# Fitting a nanobody to an EVE domain-containing protein

A glutamate projects from a helix of the target, an EVE domain-containing protein from an unclassified Conexibacter, and meets the CDR2 loop of the starting nanobody. All structures and binding changes described here come from computation, with no measurement to confirm them.

Target sequence: MSTTWVLTCSPENYAATRAHAFGAIGIKQRNRRRASRIAVDDRVVLYLTGLQELAASVVVTGALTPNDELIWPDRSGTIDIYPWRFPTRPEHVPDEAEWIPAATLVDALDHIQKWPRAHWTLAFQGQLRPVSAHDEQVLVERLRAAETATVGS

Starting nanobody: QVQLVESGGGLVQAGGSLRLSCAASGFTFGNSVMAWYRQAPGKEREWVAAISDSGGYTRYADSVKGRFTISRDNAKNTVYLQMNSLKPEDTAVYYCNVNVIYDFDYAETYWGQGTQVTVSA

Backbone model:
Amino acid sequence: MSTTWVLTCSPENYAATRAHAFGAIGIKQRNRRRASRIAVDDRVVLYLTGLQELAASVVVTGALTPNDELIWPDRSGTIDIYPWRFPTRPEHVPDEAEWIPAATLVDALDHIQKWPRAHWTLAFQGQLRPVSAHDEQVLVERLRAAETATVGS
Amino acid sequence: QVQLVESGGGLVQAGGSLRLSCAASGFTFGNSVMAWYRQAPGKEREWVAAISDSGGYTRYADSVKGRFTISRDNAKNTVYLQMNSLKPEDTAVYYCNVNVIYDFDYAETYWGQGTQVTVSA
Repeated sequence: MSTTWVLTCSPENYAATRAHAFGAIGIKQRNRRRASRIAVDDRVVLYLTGLQELAASVVVTGALTPNDELIWPDRSGTIDIYPWRFPTRPEHVPDEAEWIPAATLVDALDHIQKWPRAHWTLAFQGQLRPVSAHDEQVLVERLRAAETATVGS
Repeated sequence: QVQLVESGGGLVQAGGSLRLSCAASGFTFGNSVMAWYRQAPGKEREWVAAISDSGGYTRYADSVKGRFTISRDNAKNTVYLQMNSLKPEDTAVYYCNVNVIYDFDYAETYWGQGTQVTVSA
């Protein structure tokens, strides 16, 4: 049974992932051990910190491996900030205009509802968190609908 | 230690303008998404605007779109909120905010002390 995870990333790091055709997601060195909980066929939903939007979903296609290919450069442009990666493939990737404001999901997601409504953004603290089967269904359906709207526009 | 210090608040007539600044220290400013929130008397704190780490992405609450502009100067570790066409309902304490991600499942949210904006009719 696969697990769905919500990955919190910056908008600029998301743009780099998109430019790499969603072929990988990056893991910081200090998170390597905890990331071992992620398995092949797990889904990762990408949440954009600060913008508070859900941008895409991807599926993990291989094991966590070290890799220094320059996808997410640091300020110098010469070092990658994510030395560990999962290979992935895109699942649902709507255009920016159709990214989903997480605030519209506050009443729908168990992940958010366990937090006080005034502080719902606490549900997205941390780099990566698993979600319930209920929340998986909500997230996937909303991203699929957003992707359909992108194609129709 | 993370520090966020807001300035630039004050009293202004409706239709006027103010520019808020937030000076940041104690974290890698250029890798952090910055935001402004506000809290009016008797109301909960509400999100106002956000700007991505390079400034390439901005977002605004519907109530301020077209009137407020968020910007940043990464060389000065400062984020700004330009507030134009101010209305009495913009009266609030304005807070600078950052969410710093430290680990796989650990982040901390930091707030400044706030700066008061009062818009008279």

Numbering runs sequentially along each chain, making that glutamate Glu12. Initially, the binder's Ser52 and Ser54 hydrogen-bond to it, Tyr57 and Arg59 cover the adjoining surface, and CDR3 reaches target Arg30, Arg34 and Gln125. Each variant is compared with the parent sequence, meaning the best design so far.

## 1. Positions 52 and 104

Problem: What happens with tryptophan in place of the binder's Ser52 and leucine in place of Phe104?

Solution: The pair gives a predicted loss. In CDR2, Ser52 rests against target Pro11 and hydrogen-bonds to Glu12, while Phe104 in CDR3 lies against target Asn31, Ala35 and Leu128. The variant cannot be placed reliably on the target. Tryptophan may be too bulky, but either substitution could be responsible.

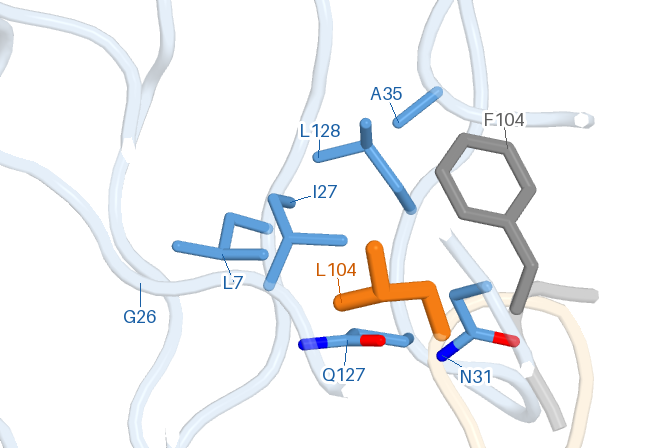
Leucine (new, orange) in place of Phe104 (old, gray), overlaid on the parent's pose, with target residues including Asn31, Ala35 and Leu128 in blue. In every panel, a dashed line is a polar contact in that particular model; the description keeps to bonds found in a majority of the models.

## 2. Position 57

Problem: How does leucine fare in place of Tyr57 in CDR2?

Solution: This variant is predicted to bind more weakly. Tyrosine spans target Pro11, Glu12, Leu51, Glu96 and Trp99. Leucine's contacts are uncertain, but a shorter, branched side chain probably cannot cover as much surface as a flat ring.

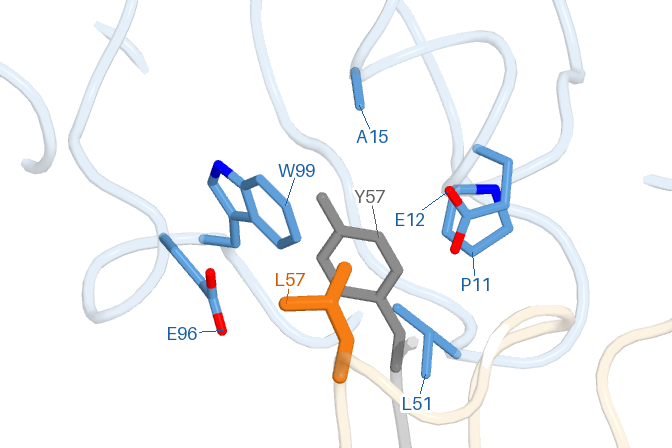
Leucine in place of Tyr57, near target Pro11, Leu51 and Trp99.

## 3. Position 33

Problem: What does aspartate do in place of Val33 in CDR1?

Solution: It brings a predicted loss, so the starting design remains the parent sequence. Valine sits against target Thr49 and Gly50, and no dependable arrangement emerges for aspartate. An added negative charge may be costly when binder Asp53 already lies close to target Glu12.

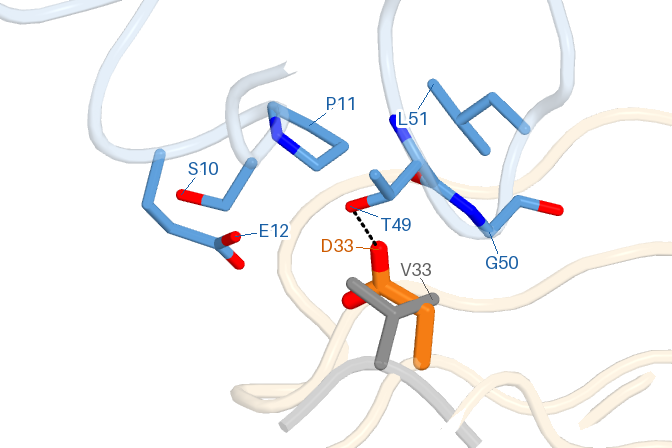
Aspartate in place of Val33, near target Glu12, Thr49 and Gly50.

## 4. Positions 31, 33 and 53

Problem: What if the binder has serine in place of Asn31, aspartate in place of Val33 and serine in place of Asp53?

Solution: The combination is predicted to bind more tightly and becomes the parent sequence. Asp33 hydrogen-bonds to target Thr49 and the Gly50 backbone, although it lies near the like-charged Glu12. In CDR2, Ser53 offers Glu12 hydrogen bonds where Asp53 presented a negative charge. Asn31 only brushed target Arg75, Ser31 has no lasting contact, and binder Tyr57 stops resting on Glu12.

Since Asp33 alone was unfavorable, its effect seems to depend on its neighbors. Removing Asp53 plausibly makes the new charge tolerable, though no variant isolates that substitution.

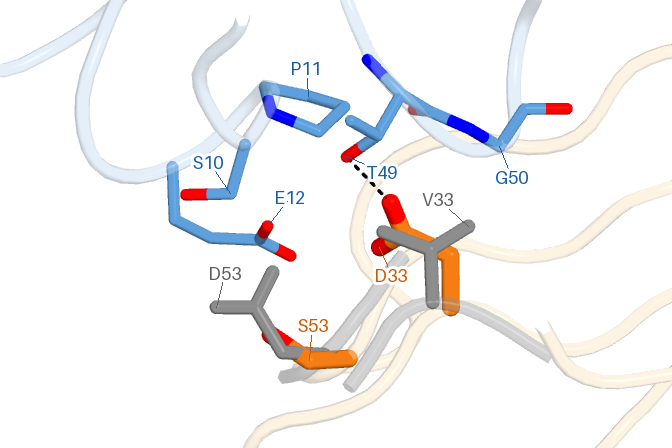
Aspartate in place of Val33 and serine in place of Asp53, with target Glu12, Thr49 and Gly50.

## 5. Positions 56 and 100

Problem: What follows from alanine in place of Gly56 in CDR2 and arginine in place of Val100 in CDR3?

Solution: A predicted gain follows, and both are carried forward. Alanine, like glycine in the parent sequence, only grazes target Glu12, and neither residue at 100 engages the target consistently. Binder Asp33 loses its packing against target Thr49. These contacts do not explain the gain.

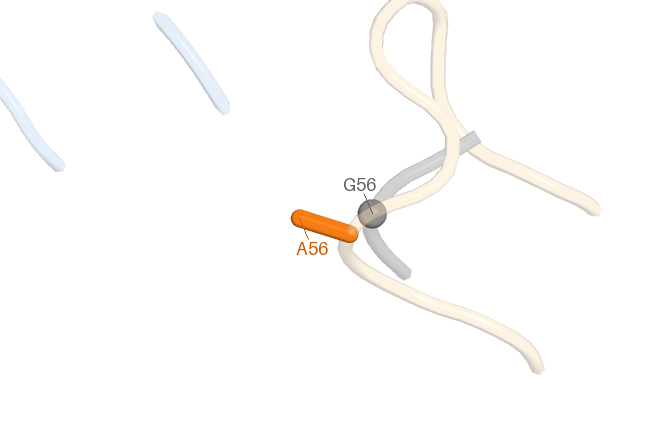
Alanine in place of Gly56, with no target residue near enough to draw.

## 6. Position 57

Problem: How does the binder respond to histidine in place of Tyr57?

Solution: The predicted loss is large. Tyrosine covers target Pro11, Leu51, Glu96 and Trp99, whereas the histidine variant has no well-defined placement. Histidine is aromatic too, but may be too small and polar for this largely hydrophobic patch.

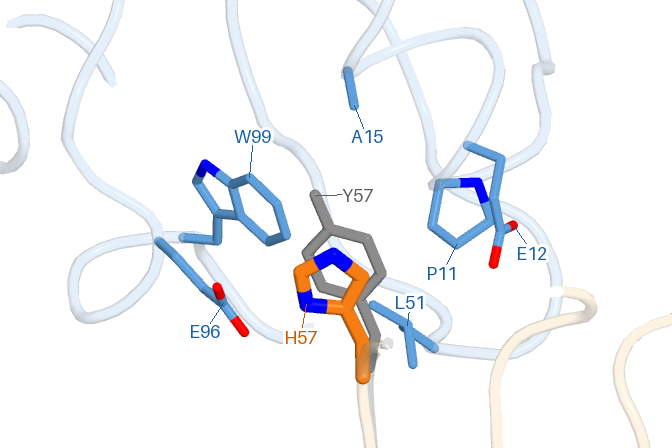
Histidine in place of Tyr57, overlaid on the parent's pose beside target Pro11, Leu51 and Trp99.

## 7. Positions 52, 99 and 103

Problem: What comes of proline in place of the binder's Ser52, leucine in place of Asn99 and histidine in place of Asp103?

Solution: Binding is predicted to be far weaker. In the parent sequence, Ser52 hydrogen-bonds to target Glu12, Asn99 skims target Gln125, and Asp103 forms a salt bridge with target Arg30. The new contacts are unresolved. Proline cannot donate a hydrogen bond and histidine lacks the negative charge, but the individual effects cannot be separated.

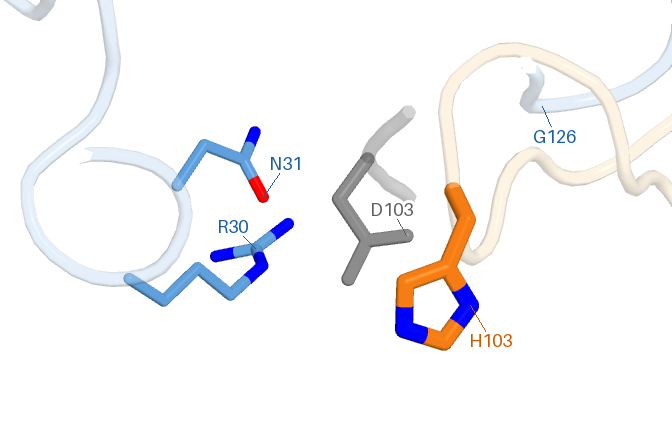
Histidine in place of Asp103, overlaid on the parent's pose near target Arg30, Asn31 and Gly126.

## 8. Position 59

Problem: What is the effect of histidine in place of Arg59 in CDR2?

Solution: It causes a large predicted loss. Arginine lies along target Leu51 and forms salt bridges with Glu53 and Glu96. The variant's geometry is uncertain, but histidine, shorter and mostly uncharged, is unlikely to reproduce those bridges.

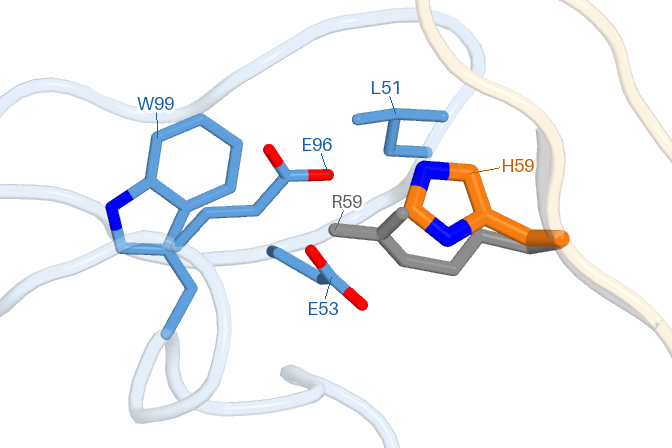
Histidine in place of Arg59, overlaid on the parent's pose with target Leu51, Glu53 and Glu96.

## 9. Position 99

Problem: What happens with serine in place of Asn99 in CDR3?

Solution: Predicted binding is essentially unchanged, and the parent sequence stays. Asparagine makes only glancing contact with target Gln125, and serine makes none that persists, so there seems little to lose.

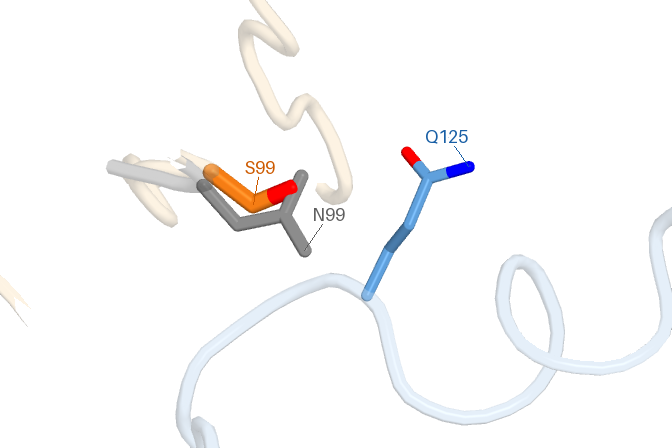
Serine in place of Asn99, with target Gln125.

## 10. Positions 33 and 54

Problem: How does the binder fare with methionine in place of Asp33 and arginine in place of Ser54?

Solution: It is predicted to bind much more weakly. Asp33 hydrogen-bonds to target Thr49 and Gly50, as Ser54 does to target Glu12. No trustworthy complex emerges for the variant. Methionine lacks the carboxylate and arginine the compact hydroxyl, so either or both could disturb this polar network.

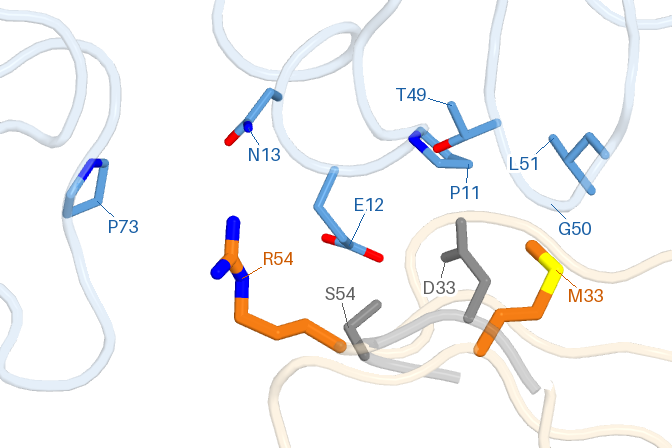
Methionine in place of Asp33 and arginine in place of Ser54, near target Glu12, Thr49 and Gly50.

## 11. Position 59

Problem: What does leucine do in place of the binder's Arg59?

Solution: The result is a large predicted loss. Leucine's position cannot be established. It might in principle touch target Leu51 as arginine does, but it cannot pair with Glu53 and Glu96. Together with the histidine result, this suggests a need for both reach and positive charge.

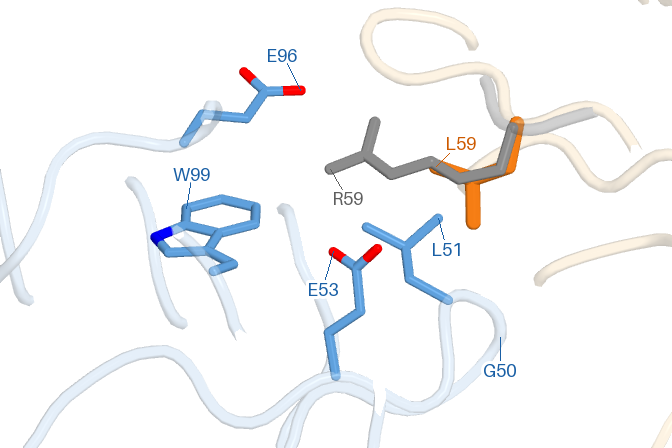
Leucine in place of Arg59, overlaid on the parent's pose beside target Leu51, Glu53 and Glu96.

## 12. Position 57

Problem: What about valine in place of the binder's Tyr57?

Solution: Much weaker binding is predicted. The variant's contacts are unclear, but valine is probably too short to stretch across target Pro11, Leu51 and Trp99. Leucine, histidine and valine all fall behind tyrosine, which points to the value of its broad ring.

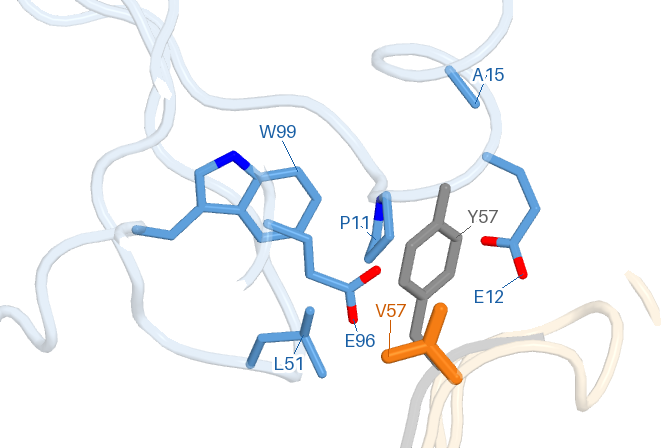
Valine in place of Tyr57, overlaid on the parent's pose near target Pro11, Leu51 and Trp99.

## 13. Position 102

Problem: What follows from asparagine in place of Tyr102 in CDR3?

Solution: There is a predicted gain, and Asn102 joins the parent sequence. The backbone of Tyr102 hydrogen-bonded to target Arg30, whereas asparagine holds no stable contact. Arg30 instead gains a bond to the backbone of binder Asp103 and packing from Asp105. Meanwhile, binder Phe104 leaves target Asn31 and Leu128, and Asp105 loses its salt bridge to target Arg34. The loop may settle more favorably overall, though this mixed exchange offers no clear explanation.

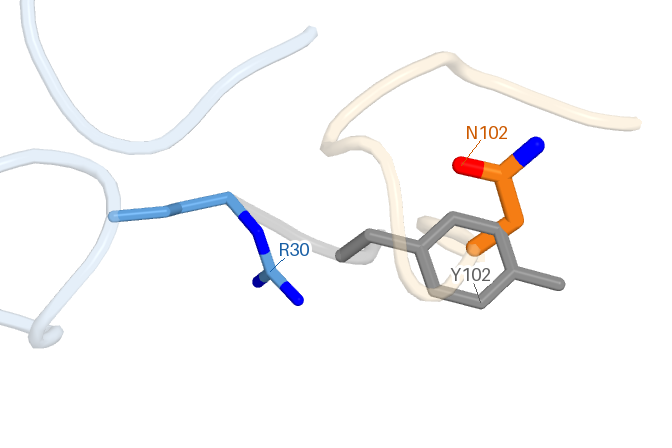
Asparagine in place of Tyr102, with target Arg30.

## 14. Position 28

Problem: How does tyrosine fare in place of Thr28 in CDR1?

Solution: The variant is predicted to bind more tightly and becomes the parent sequence. Both side chains rest against target Arg75. An aromatic ring can lie along arginine's flat, charged end, so tyrosine may make more of the same contact.

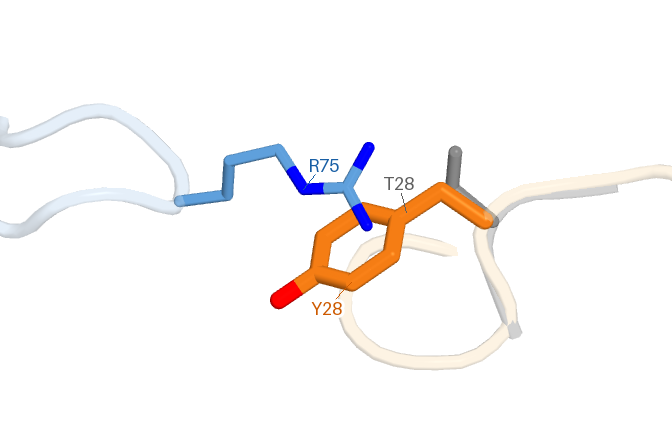
Tyrosine in place of Thr28, beside target Arg75.

## 15. Position 54

Problem: What does arginine in place of the binder's Ser54 do on its own?

Solution: It produces a large predicted loss. Arginine keeps the backbone hydrogen bond and packing with target Glu12, and even adds a salt bridge. However, serine's side-chain hydrogen bond disappears, as does the bond from the binder's Ser53 backbone to Glu12. Binder Asp33 is no longer near Glu12 and loses packing it had regained on target Thr49. The close fit of the serine loop appears to be worth more than a charge pair.

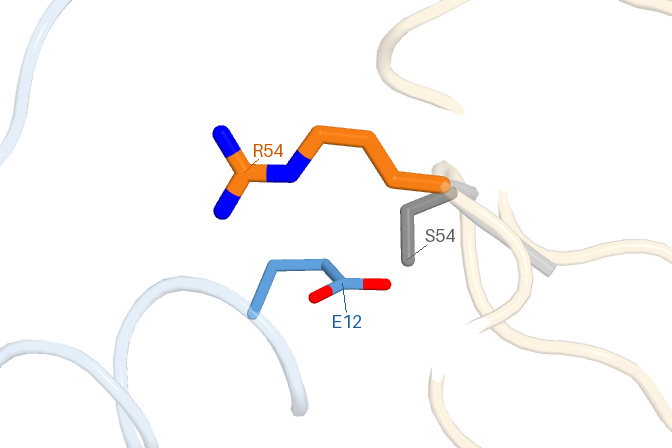
Arginine in place of Ser54, with target Glu12.

## What this target wants from a binder

The best design is variant 14, predicted to bind far more tightly than the start, with a confidently modelled interface. It carries Tyr28, Ser31, Asp33, Ser53, Ala56, Arg100 and Asn102.

Final nanobody: QVQLVESGGGLVQAGGSLRLSCAASGFYFGSSDMAWYRQAPGKEREWVAAISSSGAYTRYADSVKGRFTISRDNAKNTVYLQMNSLKPEDTAVYYCNVNRINDFDYAETYWGQGTQVTVSA

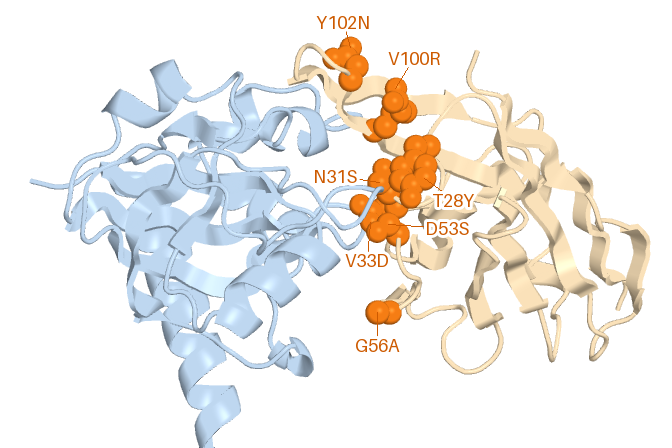
The whole final complex, with the target pale blue, the binder pale orange and side chains that differ from the start as orange spheres.

The predictions favor an interface built around CDR2. Small hydroxyl side chains at binder positions 52, 53 and 54 surround target Glu12. A broad aromatic ring at 57 covers target Pro11, Leu51 and Trp99, and a long, positive side chain at 59 reaches target Glu53 and Glu96.

Around this core, they favor tyrosine at 28 against target Arg75. Aspartate at 33 bonds to target Thr49 and Gly50, but was favorable only when introduced with Ser31 and Ser53. CDR3 accepts asparagine at 102, with Asp103 contacting target Arg30, Asp105 pairing with target Lys28, and Ala107 meeting target Gln125.

The predictions argue against shrinking Tyr57, giving up the length and charge of Arg59, crowding acidic side chains near target Glu12, or trading Ser54 for arginine simply because that glutamate is negative.